User: The target is a PaaI family thioesterase from a Solirubrobacterales bacterium.

Target sequence: MSSARNGWGSPRTKTVRWYDPAIAKASAVTMPGREFLQAIIDGRVPPPPFAQLTGAELVSVGDGVAVFRCAPDESTYNPLGLVHGGVLCTLLDSAAGCAVHSQLPAGVGFSSIEIKVSFLRPANGATLEIEGRSLQVGRQIAFAEAHARTVDGKLVGHATTSLALLRPSQPE

Starting minibinder: VNLTKEERRAAAREARAIVLAVAKRNGEPIPKNILYYLMYLAGEGDPEIIPYIETAVEGYFERKRQ

A model of the two together, with the target as the first chain:
């Protein structure tokens, strides 16, 4: 056996549980986006599995605004013991996407085209507040931004993103 | 998931049938954009939503009546 493993101690474990993603997906189509997001907040629709994985919680939704809260745990750390930049990207993308979603009617979907993230301060597992803001919702493309702050107001990350809007036509 | 073109069309038709049956029971048409999106999701390789379509569409009509 390697001596490196002798010094590691017991592995740590995390349990992640989620409901079938198809439940929320079907509901999302039949609801205006703001109402759907409020239903997640109120526990009337299951949260998406990524929220369970990251510990992210959607805490408020407004007209073109969405706010998440997350205290990333050690399972999200990079080799230096800081919250992985990819987790911040996920949180920023989710907040920006939800901000756009809050302005969409039922039967209109969206997907990210691109996201640019700036990492402005290291995240060390302290609670983050992530706010997304819709900048413009056109017919085919939306633009949004998001920022992540510590609870004492320090800016940790910022993102800009563009999203494609999806309005399926009659199949056949 | 690796659905054939005919399987995708069949899933979309099943979704349509469920949506229209719920709309008929409620005495009102459903908006076409909602119908088309549910058909699109079912037919684009996510037929896993089919068991949930009836509940989602009933919820739409319940919310509309309140």

All structures and binding outcomes here are computer predictions, not measurements.

What does Y36Q/Y60M do to the binder? Y36 lies against the target's S169, Q170 and P171, hydrogen bonding to Q170, while Y60 grazes its T30.

Expert: The predicted effect is negative. Q36 hydrogen bonds to S169 and M60 rests on T30, but the contacts with Q170 and P171 disappear. Glutamine probably covers this loop less well than a ring.

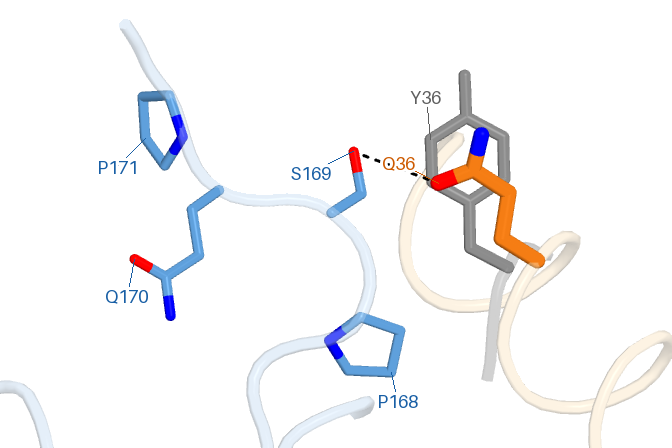
Y36Q beside target P168 to P171, with the old side chain gray, the new one orange and target residues blue. Dashes in these pictures mark polar contacts in a single prediction; the text counts only contacts that most of the models share.

User: What about N33E/Y37M? N33 hydrogen bonds to the backbone of target A106, and Y37 sits against target V29, G107, V108, G109, L166 and P168.

Expert: Predicted affinity increases, making this the parent sequence. E33 loses the hydrogen bond, while M37 keeps all the tyrosine's partners except G109. Flexible methionine may fit this nonpolar patch better, though either substitution could be responsible.

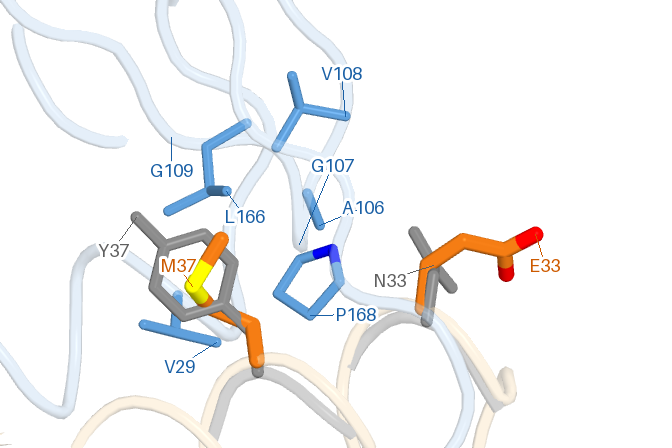
N33E/Y37M near target V29, A106 to G109, L166 and P168.

User: And I34L/E48D? I34 touches the target's T30 and A106, and E48 is near its similarly charged D20.

Expert: This mutant ranks far lower. L34 shifts from T30 toward G107, D48 skims target A22, and binder R63 loses its salt bridge to target E35. Isoleucine's branching may matter for staying against T30.

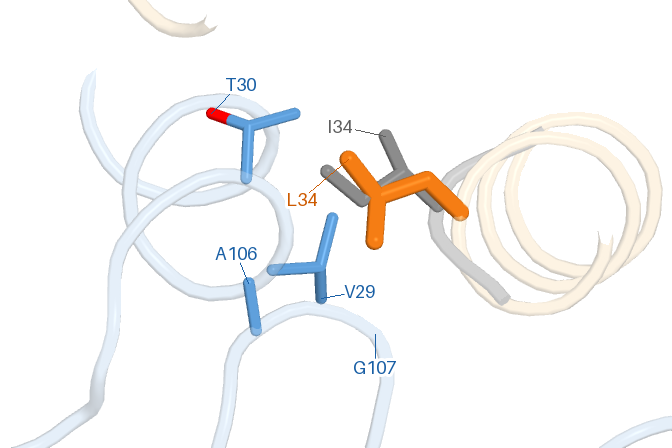
I34L with target V29, T30, A106 and G107.

User: How does I34Y/M37S fare? It replaces the residue against target T30 and A106, and the one spanning the V29 and L166 patch.

Expert: Predicted affinity decreases sharply. No reliable bound arrangement emerges, so contacts cannot explain it. Tyrosine may crowd its site, and serine offers little nonpolar surface.

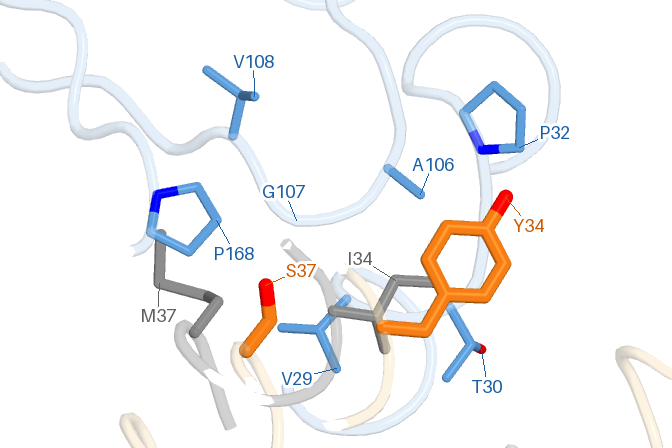
I34Y/M37S near target V29, T30, A106 to V108 and P168.

User: In L38I/Y52F, L38 touches target V29, and Y52 lies on target D20, A22 and I23, hydrogen bonding to D20. What happens?

Expert: It ranks lower. Both replacements keep their neighbors, but F52 lacks the hydroxyl that bonds to D20, a plausible cause.

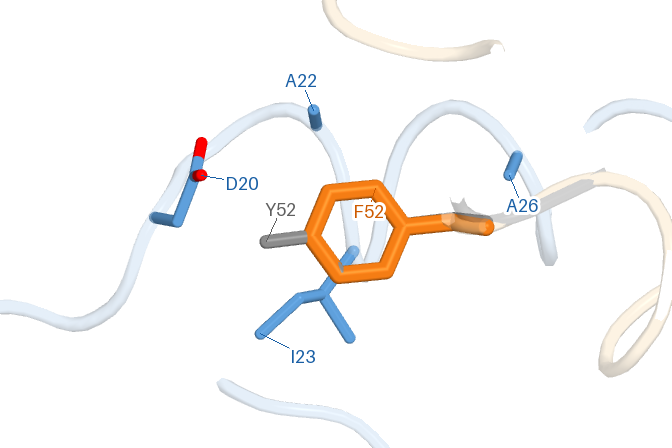
Y52F beside target D20, A22, I23 and A26.

User: What about L38M/L41Y, where the leucines touch the target's V29 and K25, respectively?

Expert: The predicted effect is positive, and this becomes the parent sequence. Both keep those contacts, while M38 adds target A26 and Y41 adds V29. The longer side chains probably cover more of this target helix.

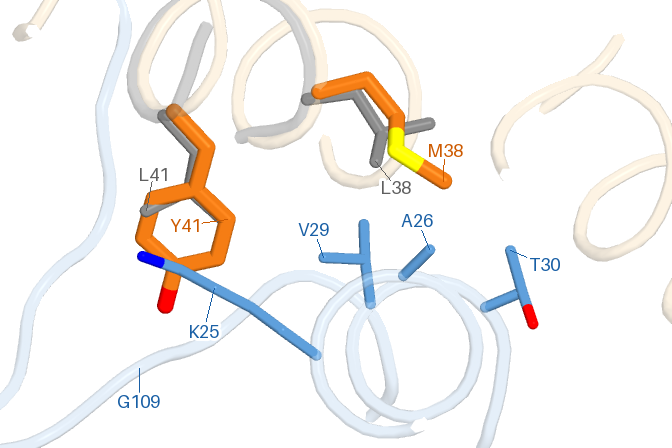
L38M/L41Y against target K25, A26, V29 and T30.

User: And Y36F/A56R? Y36 now rests on target P168 and S169, and A56 on target A26.

Expert: The mutant ranks much lower. F36 keeps its partners and R56 hydrogen bonds to target S27, but binder M39 leaves target P171. Arginine may be too bulky where alanine fitted, or the lost hydroxyl may matter.

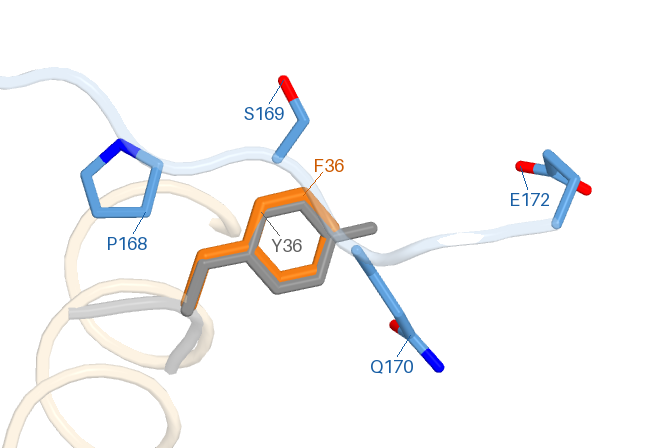
Y36F beside target P168, S169, Q170 and E172.

User: What does E48L/Y60L do? E48 is close to the target's acidic D20, and Y60 brushes its T30.

Expert: Predicted affinity decreases. L48 only skims target A22, and L60 still hardly reaches T30. The contacts offer no clear explanation.

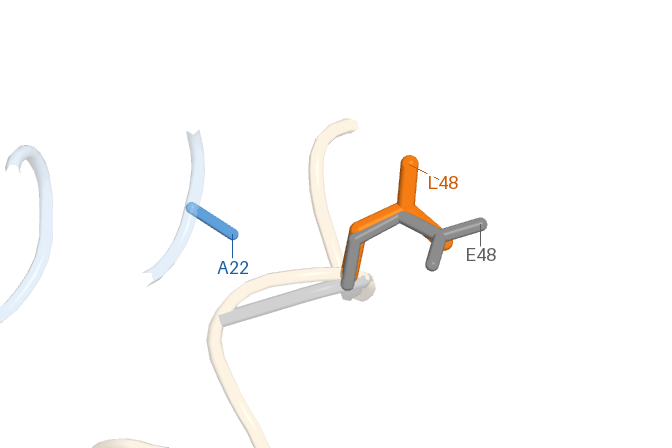
E48L near target A22.

User: How about I34Y/Y41M? I34 contacts target T30 and A106, and Y41 covers target K25 and V29.

Expert: The predicted effect is strongly negative. Both positions keep their partners, but binder M38 loses target A26. Both I34Y mutants fare badly, suggesting the ring fits poorly, though neither isolates it.

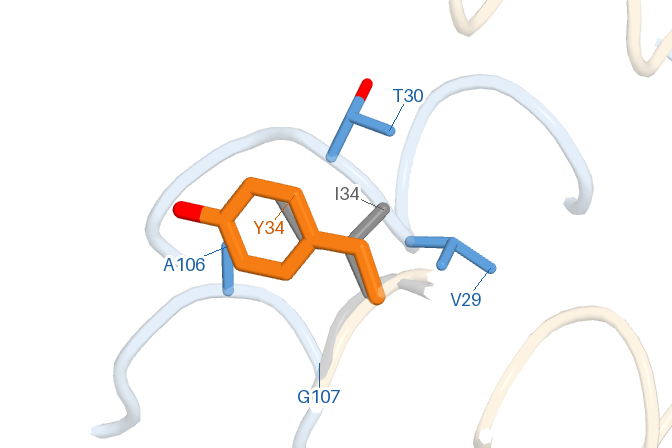
I34Y with target V29, T30, A106 and G107.

User: And M39K/Y52L? M39 leans on target P171, and Y52 hydrogen bonds to target D20.

Expert: This ranks far below the parent sequence. The complex is too uncertain to assign contacts. Leucine cannot bond to D20, and lysine puts a charge in a nonpolar role, so either could hurt.

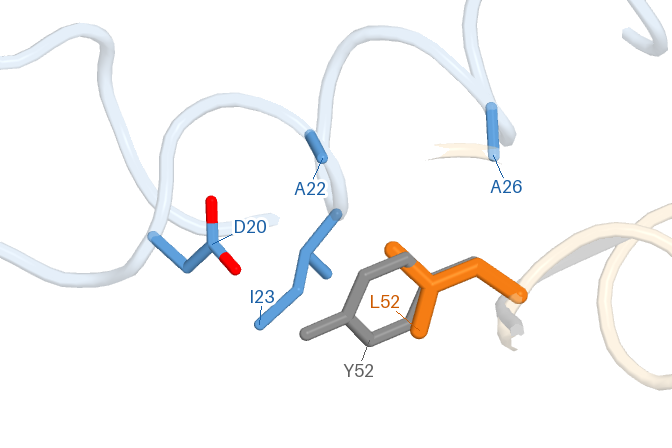
Y52L near target D20, A22, I23 and A26.

User: What happens with M38V/I49L? M38 reaches target A26 and V29, and I49 touches target K25.

Expert: Predicted affinity decreases steeply. L49 adds A26, but V38 touches only V29, and the salt bridge from binder R63 to target E35 is lost. Valine is probably too short to replace methionine.

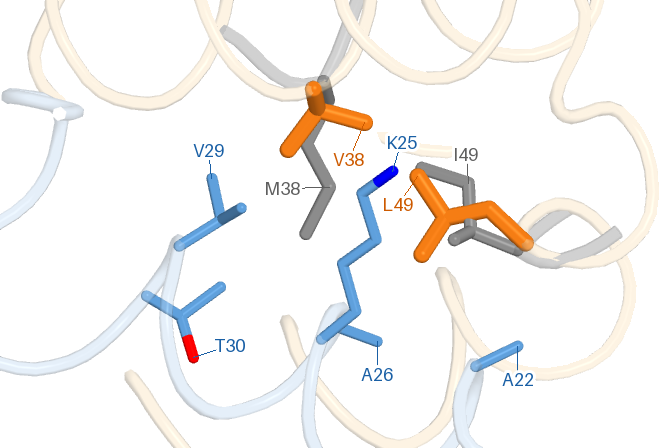
M38V/I49L beside target A22, K25, A26, V29 and T30.

User: What about M39A/Y40R? M39 meets the target's P171, and Y40 its L166 and P168.

Expert: The predicted effect is negative. A39 makes no lasting contact, and R40 merely grazes target L166 and R167. Losing nonpolar cover over the target's tail is the likely cost.

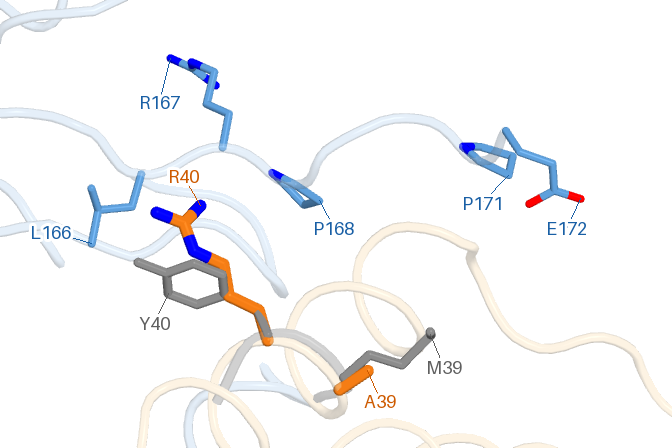
M39A/Y40R near target L166, R167, P168, P171 and E172.

User: And R16N/E48R? R16 has no regular partner, while E48 sits near target D20.

Expert: The ranking is essentially unchanged, so the parent sequence stays. N16 remains off the interface, and R48 just brushes target A22. Reversing the charge yields no salt bridge to D20.

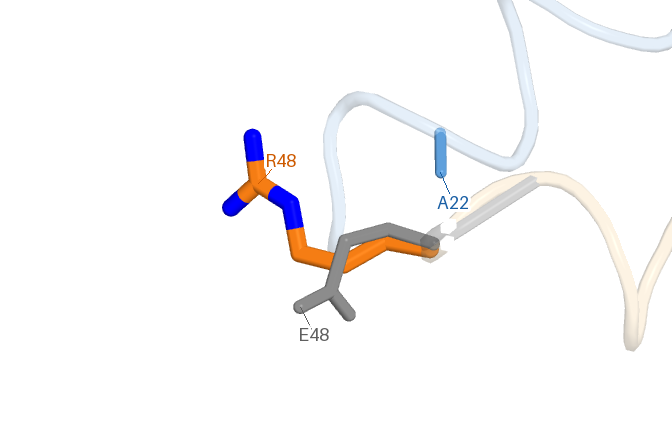
E48R near target A22.

User: How does G43A/E48D do? G43 makes no consistent target contact, and E48 is again the acid near target D20.

Expert: It ranks higher and becomes the parent sequence. Neither new residue makes much contact, but binder P47 settles onto target P21 and A22, and binder E44 takes over from D46 in the salt bridge to target K25. Alanine may steady the second helix and reposition the following loop. E48D also appeared in a much poorer mutant, which casts more suspicion on its partner there, I34L.

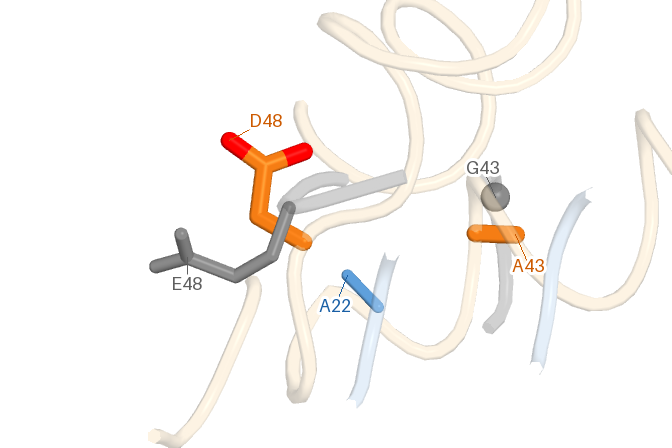
G43A/E48D with target A22.

User: What about R9P/M38L? R9 grazes target E172, and M38 lies across target A26 and V29.

Expert: Predicted affinity decreases greatly. P9 has no stable contact, and L38 loses A26, again suggesting that reach matters. Proline may also disrupt the binder's first helix.

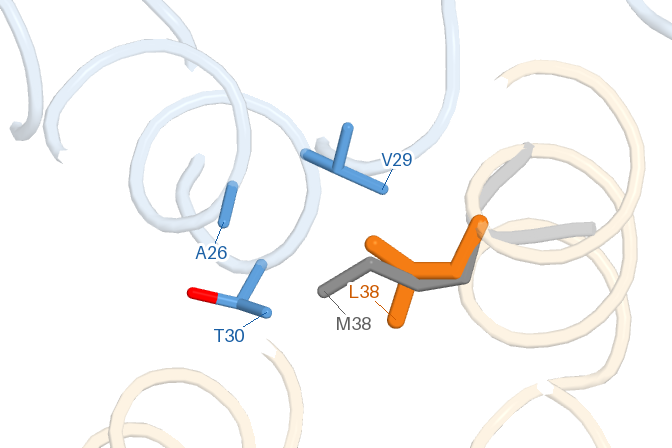
M38L beside target A26, V29 and T30.

User: And M37G/Y40R? M37 covers target V29, G107, V108, L166 and P168, sharing the last two with Y40.

Expert: This mutant ranks lower. G37 scarcely reaches V29, and R40 hydrogen bonds to the backbone of target S169. That bond probably cannot make up for the uncovered nonpolar patch.

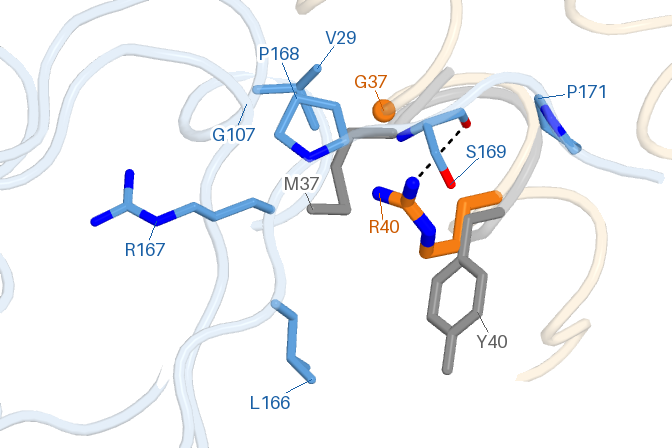
M37G/Y40R near target V29, G107, L166 to S169 and P171.

User: What does P47S/R63E do? P47 rests on target P21, A22 and K25, while R63 hydrogen bonds to target T30 and touches M31.

Expert: Its predicted effect is negative. S47 hydrogen bonds to K25 but gives up proline's packing, and E63 leaves T30 and sits near target E35. Lost contacts and charge repulsion may both contribute.

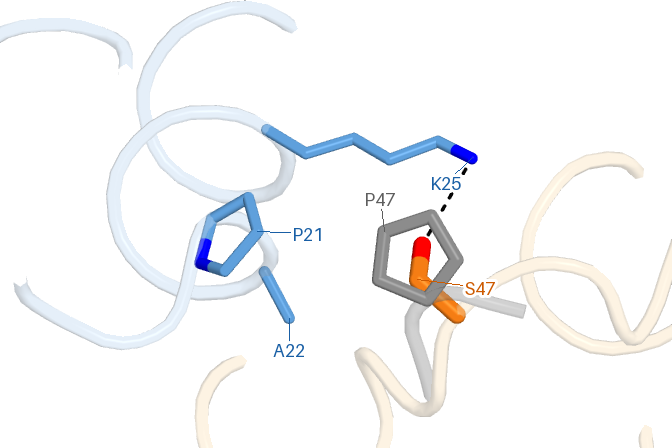
P47S with target P21, A22 and K25.

User: How about Y52H/R63H? Y52 bonds to target D20 and lies along A22 and I23, and R63 holds target T30 and M31.

Expert: It ranks far lower. H52 still hydrogen bonds to D20 but packs against it less, while H63 trades T30 and M31 for target E35. Histidine may lack the reach needed at either site.

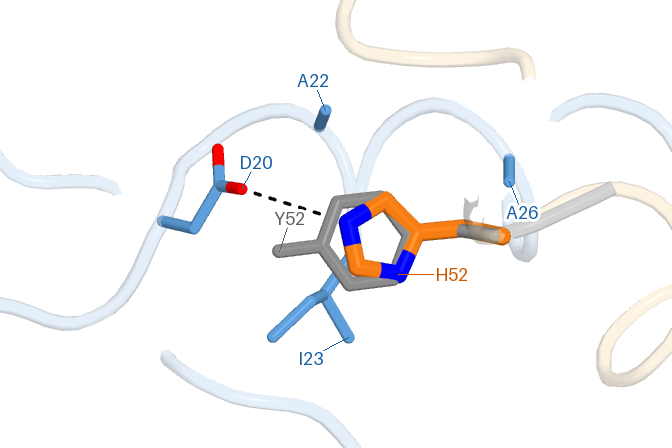
Y52H beside target D20, A22, I23 and A26.

User: Which design is best overall, and what does this target want?

Expert: The best carries N33E/Y37M/L38M/L41Y/G43A/E48D. It ranks far higher than the start, with a confidently predicted interface.

Final sequence: VNLTKEERRAAAREARAIVLAVAKRNGEPIPKEILYMMMYYAAEGDPDIIPYIETAVEGYFERKRQ

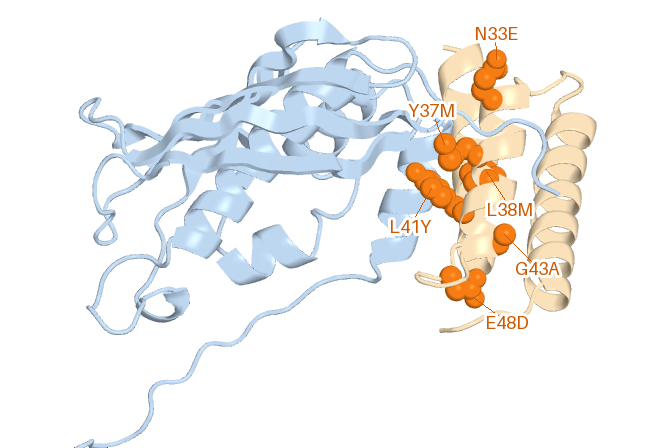
The final complex, with the target pale blue, the binder pale orange and the changed side chains as orange spheres.

Because substitutions come in pairs, individual preferences are inferences. The predictions favor a largely nonpolar face on the binder's second helix: isoleucine at 34 against target T30 and A106, flexible methionine at 37 between target V29 and L166, and methionine at 38 reaching target A26. Tyrosine at 41 covers target K25 and V29, while binder Y36, M39 and Y40 cover the target's tail from L166 to P171.

Beyond that face, they favor alanine at 43, an acid at 44 for target K25, and binder P47 and I49 against target A22. The third helix does best with tyrosine at 52 for target D20, a small residue at 56 facing target A26, and arginine at 63 for target T30.

They disfavor leucine or tyrosine at 34, shorter side chains at 37 or 38, an acid near target E35, and trading nonpolar packing for an isolated hydrogen bond.